The target is thymidylate kinase from Pseudomonadota: MGKLITFEGGDGSGKSTQLRLTADWLTSIGKRIITTFEPGDTQLGAKIRQLLLSGEDVPVPECEMLLFLADRAQHVREVVQPALQRGDWVLCDRYSDSTLAYQLAARKLGAADELLRQMLTFAECGVTPDLTLWFDLPVSAALERMRQRQQAGEKSTRLDDEALSFHQRVTAAFASQAEAEPGRMMRVDAVGDIKSVEQQVHHIIRTRFSL

The starting design is a 65-residue minibinder: SEADRRRLRAAMKALGYSQDQFFNALFVLDAVEEGGEDAVEDFFNDDASKFYGQRALHWYKRAMR

Modelled complex:
Amino acid sequence: MGKLITFEGGDGSGKSTQLRLTADWLTSIGKRIITTFEPGDTQLGAKIRQLLLSGEDVPVPECEMLLFLADRAQHVREVVQPALQRGDWVLCDRYSDSTLAYQLAARKLGAADELLRQMLTFAECGVTPDLTLWFDLPVSAALERMRQRQQAGEKSTRLDDEALSFHQRVTAAFASQAEAEPGRMMRVDAVGDIKSVEQQVHHIIRTRFSL
Amino acid sequence: SEADRRRLRAAMKALGYSQDQFFNALFVLDAVEEGGEDAVEDFFNDDASKFYGQRALHWYKRAMR
């Protein structure tokens, strides 16, 4: 009934800005919109987010994975699924594609790709995105955007190759996911300015849902 | 700096961090050297959607204590 649109990509890719702009646009054309994020957009989820963010102990990979999935299950059942059943459109900042991309990049759960996929499916409680927007921004461009929030005067610098490797693997994982599911997951070229990225997002959504 | 990279690596080894956690913390170190710690904190902490950057910042800060 309602539509679930997920926003994926690395930090600094502009996805949260585009989520807000998309919510404003869809509202202006008569859709009822719920905006949300993972992890942590429920009362229980906020506690799980704190364990993942600021805990003194580093969780082992299995515990980390289970905490992400526990947050997702609560979020889907409490927020996402009820909103979709009311006919609301849900715009969600991060979902299962994030968990898959970061786990594949880290290779922390090495034994069973099939088990990981089954666990993700279980946590989704039967809710699959109608559209996923993958905001593709090179890590170097994300750092440049962060630098631009400072005062003028500093020139662009390149990251050390070792520092880039994990984040490049995450980007490759998102790309692989988009390639595997081209009907659900669409690439957004996030290099341009806010307006040009917004135009891409509008075009994708209009085309996908015949708006 | 090379000295900060050595310090980060030594601290992370003592804390038992994985190699991927090291690369995340190294990413933060490089950003701090370019733009300063306050700017990096503002960038990652301004939005709940920047979860993975916020975690990397936590690992960096703990390692550099």
């Amino acid at each position: 009934m309602g539509k679930l649109i997920t926003f994926e990509g690395g930090d600094g890719s502009g996805k949260s800005t585009q989520l807000r702009l998309t919510a404003d646009w869809l509202t202006s054309i008569g859709k009822r919109i719920i905006t949300t994020f993972e992890p942590g957009d429920t009362q229980l989820g906020a506690k799980i987010r704190q364990l993942l963010l600021s805990g003194e102990d580093v969780p082992v990979p299995e515990c980390e994975m289970l905490l992400f999935l526990a947050d997702r299950a609560q979020h889907v059942r409490e927020v996402v699924q009820p909103a979709l059943q009311r006919g609301d459109w849900v715009l969600c900042d991060r979902y299962s594609d994030s968990t898959l991309a970061y786990q594949l990049a880290a290779r922390k759960l090495g034994a069973a790709d099939e088990l990981l996929r089954q666990m993700l499916t279980f946590a989704e409680c039967g809710v699959t995105p109608d559209l996923t927007l993958w905001f593709d921004l090179p890590v170097s461009a994300a750092l440049e955007r962060m630098r631009q929030r400072q005062q003028a005067g500093e020139k662009s610098t390149r990251l050390d190759d070792e520092a880039l490797s994990f984040h490049q693997r995450v980007t490759a994982a998102f790309a692989s996911q988009a390639e595997a599911e081209p009907g659900r997951m669409m690439r957004v070229d996030a290099v341009g300015d806010i307006k040009s990225v917004e135009q891409q997002v509008h075009h994708i959504i209009r085309t996908r849902f015949s708006l | 700096s090379e000295a900060d990279r050595r310090r980060l690596r030594a601290a992370m080894k003592a804390l038992g961090y994985s190699q991927d956690q090291f690369f995340n913390a190294l990413f933060v170190l490089d950003a701090v050297e370019e733009g300063g710690e306050d700017a990096v904190e503002d960038f990652f902490n301004d939005d709940a959607s920047k979860f993975y950057g916020q975690r990397a910042l936590h690992w960096y800060k703990r390692a550099m204590r």

The binder covers two neighboring parts of the enzyme. Its second and third helices lie against a surface where greasy target residues (L143, M146, L159, F166) sit among charged ones (D160, E162, R169). The start of its fourth helix reaches into a pocket lined by target L52, F68, R94 and Y102.

All the structures and outcomes here come from models, and none has been checked in the lab. Each mutant is built from and compared with the reference, the best design so far.

## Positions 20 and 52

Binder D20, on helix 2, lies against target A106 and F166 and forms a salt bridge with R169. Binder Y52, on helix 4, nestles among target F68, R94 and Y102. What does D20->V/Y52->R do?

Prediction: Modelled affinity decreases, and the starting design remains the reference. The mutant cannot be placed reliably on the target. Losing the salt bridge or putting a positive charge beside target R94 could each be responsible.

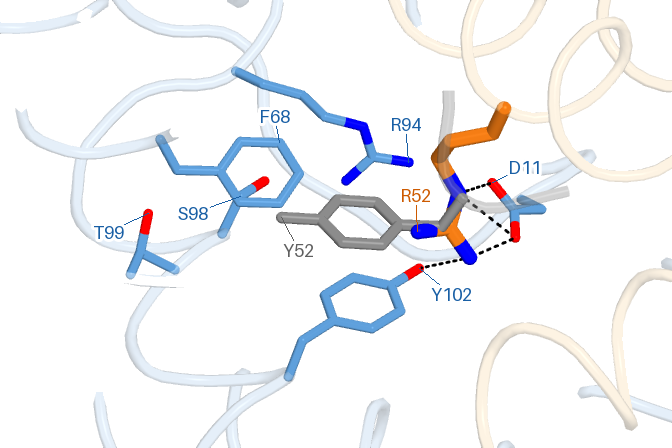
Y52->R near target F68, R94 and Y102, with the old side chain in gray, the new one in orange and target residues in blue. The close-ups each come from a single predicted structure, whose polar contacts are dashed; the text goes by what most predictions agree on, which may be fewer bonds.

## Position 23

On helix 2, binder F23 rests against target E162 and F166. How does F23->E, an acid in place of a ring, fare?

Prediction: A large increase in computed affinity makes this the new reference. E23 still touches target E162 and adds a salt bridge to R169, so a charge probably suits this polar spot better than a ring. Nearby, binder S18 and Q21 engage target R107, though the binder's 47–49 loop loses some hydrogen bonds.

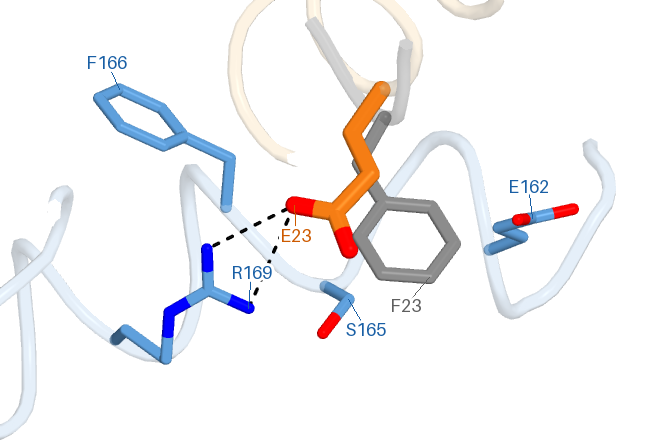
F23->E beside target E162, F166 and R169.

## Position 43

Binder F43, on helix 3, contacts target D11, A142, L143 and M146. What follows from the smaller side chain of F43->L?

Prediction: Expected affinity is essentially unchanged, so F43 stays. Leucine reaches only target M146, while binder S49, K50 and Y52 pick up contacts with target K15 or D11. A medium-sized hydrophobic group seems to be enough here.

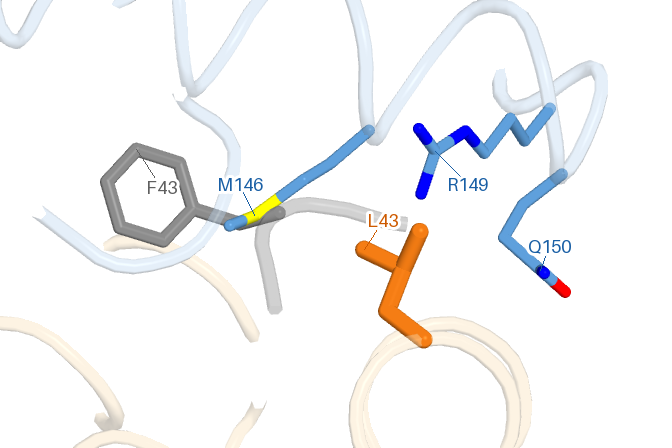
F43->L near target M146, R149 and Q150, with the old binder laid onto the new pose.

## Position 53

Binder G53, early in helix 4, just grazes target D11. What is the effect of adding a methyl group with G53->A?

Prediction: Computed affinity decreases sharply, and no dependable bound structure emerges. The faint original contact does not explain this. Perhaps glycine permits a backbone shape or a close approach that alanine cannot.

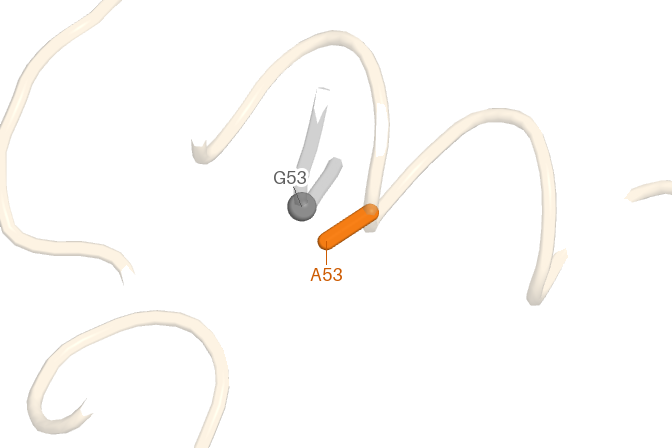
G53->A, with no target residue close enough to be drawn.

## Position 26

Binder L26, midway along helix 2, lies across target D160, E162 and A163. How does this acidic neighborhood respond to L26->R?

Prediction: There is a steep decrease in modelled affinity, and the binder's placement becomes uncertain. Charge alone would have suggested the opposite. Arginine may be a poor substitute for leucine's compact packing over target A163.

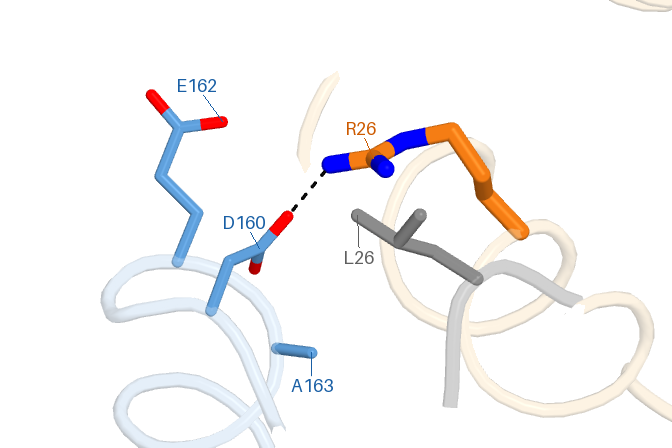
L26->R beside target D160, E162 and A163.

## Position 27

Binder F27, on helix 2, sits in a mostly hydrophobic patch formed by target L143, L159, A163, L164 and H167. What happens with F27->I?

Prediction: Modelled affinity holds about level, and the reference keeps F27. Isoleucine touches the same target residues except L164, which suggests that hydrophobic character matters more than the ring itself.

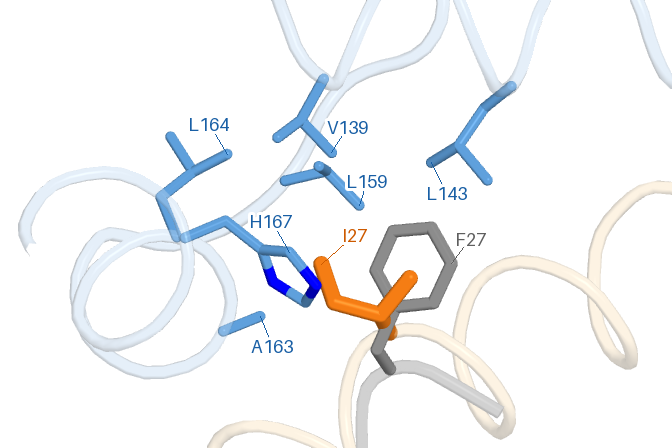
F27->I among target L143, L159, A163 and H167.

## Positions 18 and 49

These binder serines both lie in loops. S18 hydrogen-bonds to target R107, while S49 touches target F37 and bonds through its backbone to target R49. What comes of S18->E/S49->D?

Prediction: Computed affinity hardly moves, and neither mutation is kept. E18 forms a salt bridge with target R107. D49 makes a backbone hydrogen bond to target K15 but sits near the like charge of target D93. A gain and a penalty may be cancelling.

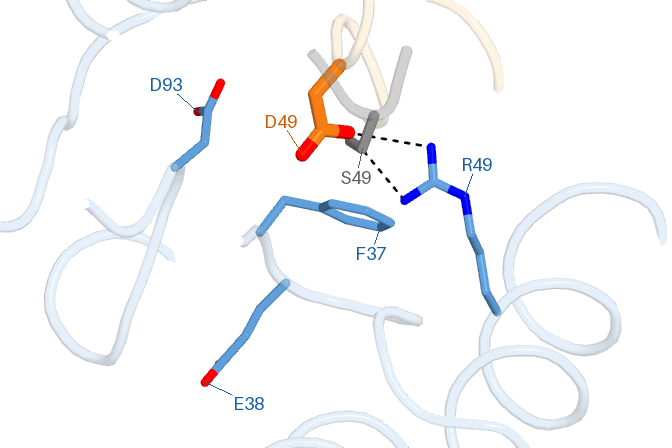
S49->D near target F37, R49 and D93.

## Positions 18 and 24

Binder S18 bonds to target R107, and binder N24, on helix 2, leans on target F166. Where does S18->E/N24->K lead?

Prediction: Expected affinity decreases greatly. E18 again pairs with target R107 and K24 still touches target F166, so the contacts offer little explanation. Since E18 is tolerated in the previous mutant, a lysine charge against that ring is the likelier problem, though it is not tested alone.

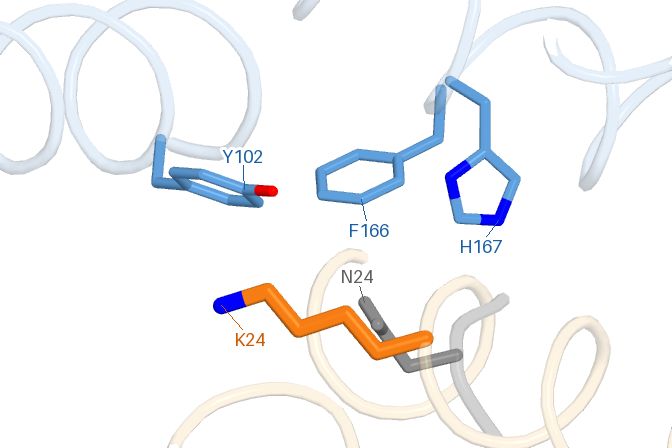
N24->K near target Y102, F166 and H167.

## Position 52

In the reference, binder Y52 fits against target F68, R94 and Y102 and hydrogen-bonds to Q103. How does the pocket take Y52->D?

Prediction: The decrease in modelled affinity is large, with no trustworthy bound arrangement. Aspartate could in principle pair with target R94, but it probably leaves space unfilled and buries a charge. The earlier mutant carrying arginine here is also consistent with a preference for a large neutral ring.

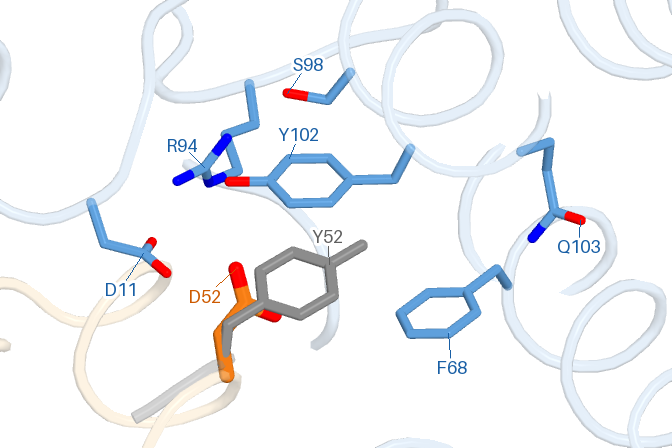
Y52->D among target F68, R94, Y102 and Q103.

## Positions 26 and 54

Binder L26 covers target D160, E162 and A163, whereas binder Q54, on helix 4, only brushes target R49 and L53. What do the two tryptophans of L26->W/Q54->W bring?

Prediction: Computed affinity decreases substantially, and the model cannot settle on a complex. Tryptophan may be too bulky at one site or both, but this pair cannot tell us which.

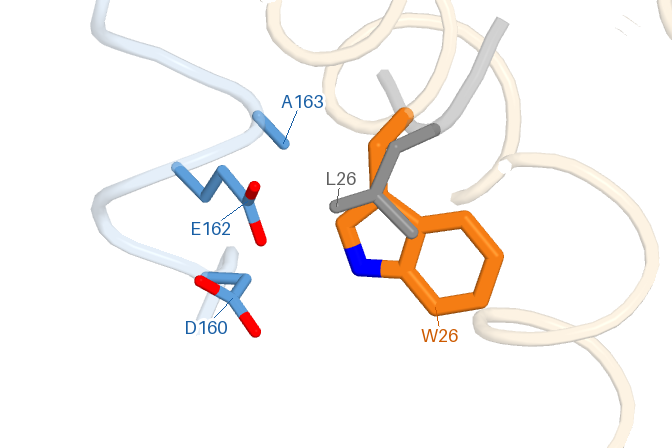
L26->W near target D160, E162 and A163, with the mutant laid onto the earlier design's pose.

## Positions 20 and 22

Early in helix 2, binder D20 now forms a salt bridge with target R107 and touches F166. Binder F22 rests on target E162. How does D20->Q/F22->Y compare?

Prediction: The pair decreases expected affinity. Q20 contacts target A106 and F166 without the salt bridge, and Y22 scarcely reaches target E162. Binder S18 and Q21 also let go of target R107, so the loss of that polar cluster is a plausible cause.

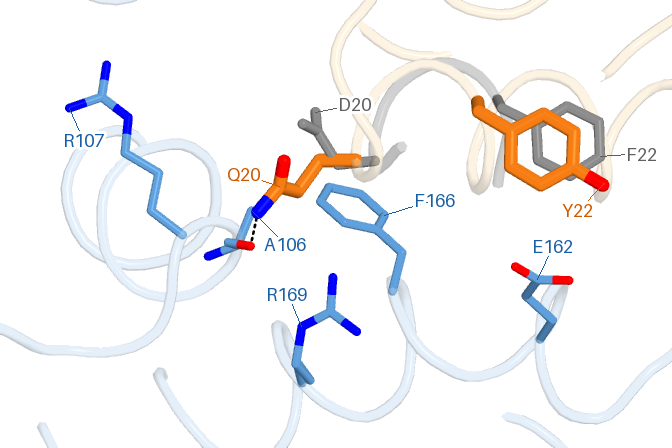
D20->Q/F22->Y with target A106, R107, E162 and F166.

## Position 43 again

Binder F43 meets a largely nonpolar stretch of the target that includes A142, L143 and M146. What does F43->N change?

Prediction: Modelled affinity decreases steeply, leaving no reliable structure to inspect. Asparagine is close in size to the tolerated leucine, so its polarity is the likely cost beside target M146.

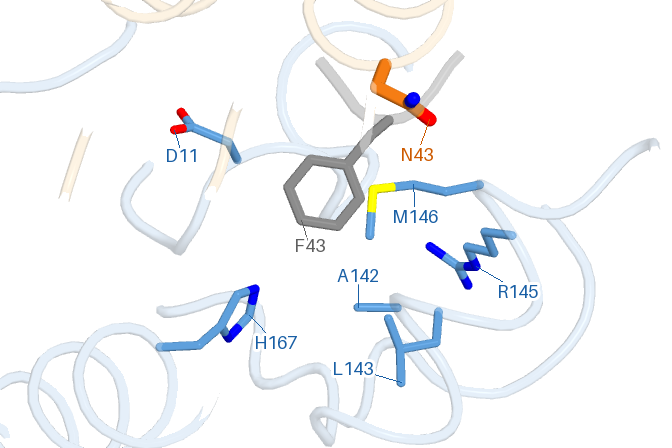
F43->N near target A142, L143 and M146.

## Position 30

Binder D30, on helix 2, touches target L159 and hydrogen-bonds to the backbone of target D160. What is the result of D30->Q?

Prediction: Computed affinity increases, and Q30 joins E23 in the reference. Glutamine preserves those contacts and adds a hydrogen bond to the side chain of target D160. It probably helps by reaching farther and offering a donor where two acids used to be neighbors. Binder V40 also comes into contact with target M146.

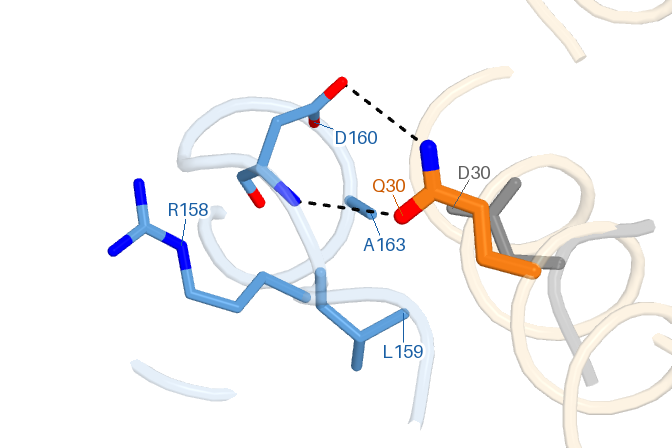
D30->Q beside target L159, D160 and A163.

## Positions 38 and 51

Binder D38, on helix 3, makes no lasting contact with the target. Binder F51, on helix 4, is surrounded by target P39, R49, L52, L53 and F68. How does D38->M/F51->Y turn out?

Prediction: Expected affinity decreases. Y51 keeps the same neighbors and adds hydrogen bonding to the target backbone at R49 and L53, while M38 stays out of contact. Burying the hydroxyl may cost more than its bonds repay, although an indirect effect of M38 is also possible.

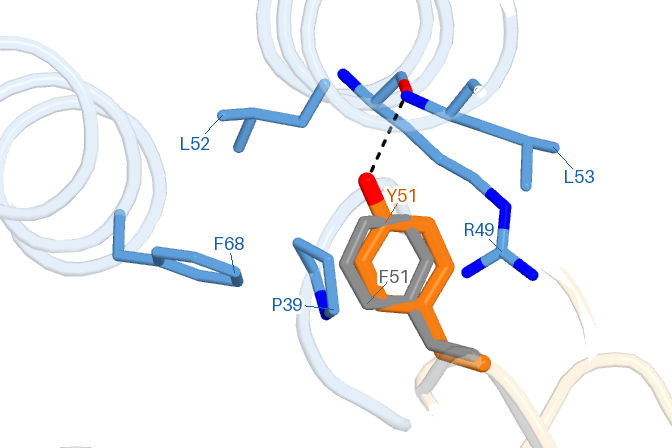
F51->Y among target P39, R49, L52, L53 and F68.

## Positions 9 and 21

Binder R9, on helix 1, forms a salt bridge with target E162, and binder Q21, on helix 2, lies against target R107. What happens when R9->E/Q21->E makes both acidic?

Prediction: The result is a decrease in modelled affinity. E9 loses touch with the target, and E21 only skims target V58 without pairing with R107. Either lost interaction could account for it.

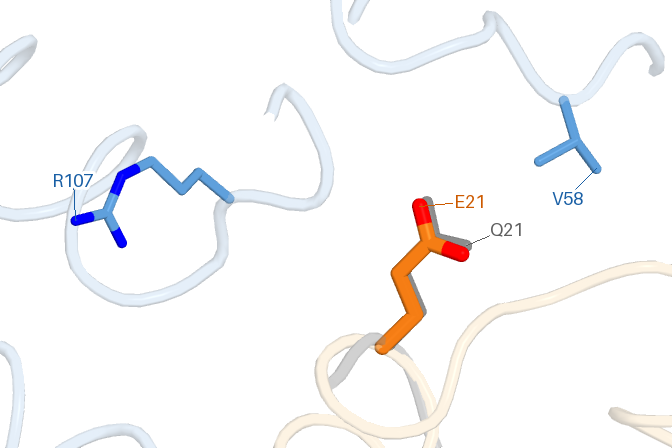
Q21->E with target V58 and R107.

## Position 30 again

Binder Q30 rests on target L159 and bonds to both the backbone and side chain of target D160. What does shortening it by one carbon, Q30->N, do?

Prediction: Computed affinity decreases, so Q30 stays. Asparagine still touches target L159 but no longer bonds to D160. An amide alone appears insufficient without glutamine's reach.

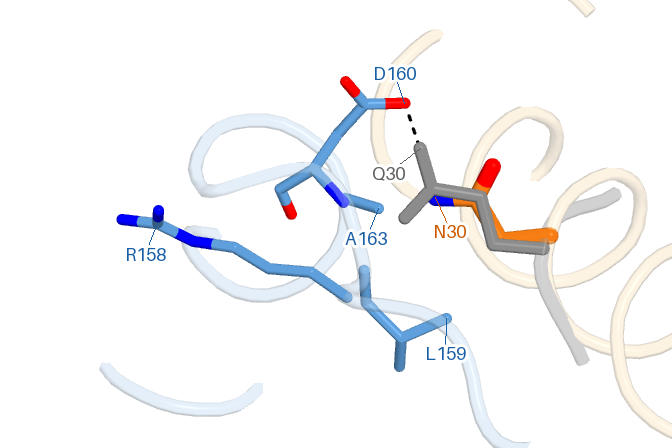
Q30->N beside target L159, D160 and A163.

## Positions 24 and 26

On helix 2, binder N24 touches target F166, and binder L26 now contacts target E162 and A163. What is the effect of N24->Q/L26->Y?

Prediction: Modelled affinity increases, and both mutations are kept. Q24 stays against target F166, while Y26 spans target D160, E162 and A163 and hydrogen-bonds to D160. The gain comes even though binder R5 and R9 lose their salt bridges to target D160 and E162, respectively. Tyrosine's flat ring and polar tip may suit this acidic edge, but its contribution cannot be separated from that of Q24.

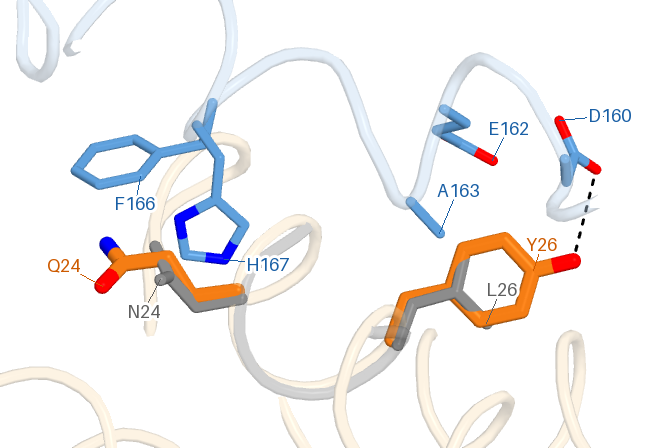
N24->Q/L26->Y with target D160, E162, A163 and F166.

## What the target wants

The best design overall carries F23->E/N24->Q/L26->Y/D30->Q, and its predicted affinity is far higher than that of the start: SEADRRRLRAAMKALGYSQDQFEQAYFVLQAVEEGGEDAVEDFFNDDASKFYGQRALHWYKRAMR

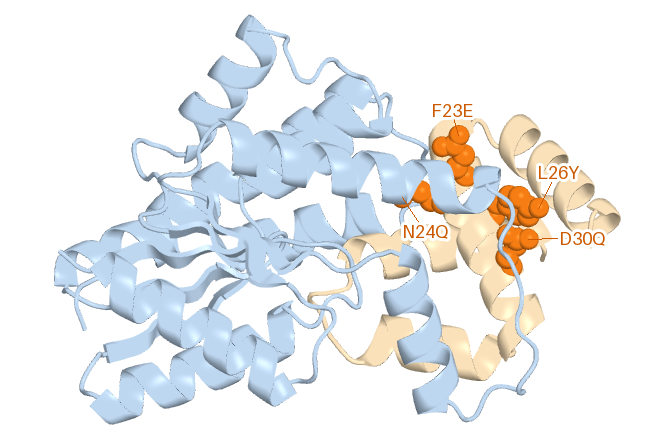
The whole final complex, with the target in pale blue, the binder in pale orange and the side chains that differ from the start as orange spheres.

The predictions favor a binder with hydrophobic anchors in both parts of the site. In the pocket around target F68, they favor the rings of binder F51 and Y52, followed by glycine at 53. Binder positions 27 and 43 call for nonpolar side chains against target L159 and M146, and isoleucine and leucine, respectively, serve about as well as phenylalanine.

Around these anchors, the models prefer helix 2 side chains matched to particular partners: D20 for target R107, E23 for target R169, and a glutamine at 30 that is long enough to bond with target D160. Binder Q24 and Y26 are favored as a pair.

The clearest things to avoid in the binder, by these predictions, are aspartate at 52, even a methyl group at 53, asparagine at 30 or 43, and arginine at 26. Lysine at 24, tyrosine at 51, tryptophan at 26 or 54, and glutamate at 9 or 21 are also suspect, though they appear only in double mutants. An opposite charge nearby or an extra hydrogen bond does not guarantee higher predicted affinity, because the side chain must also fit the space it occupies.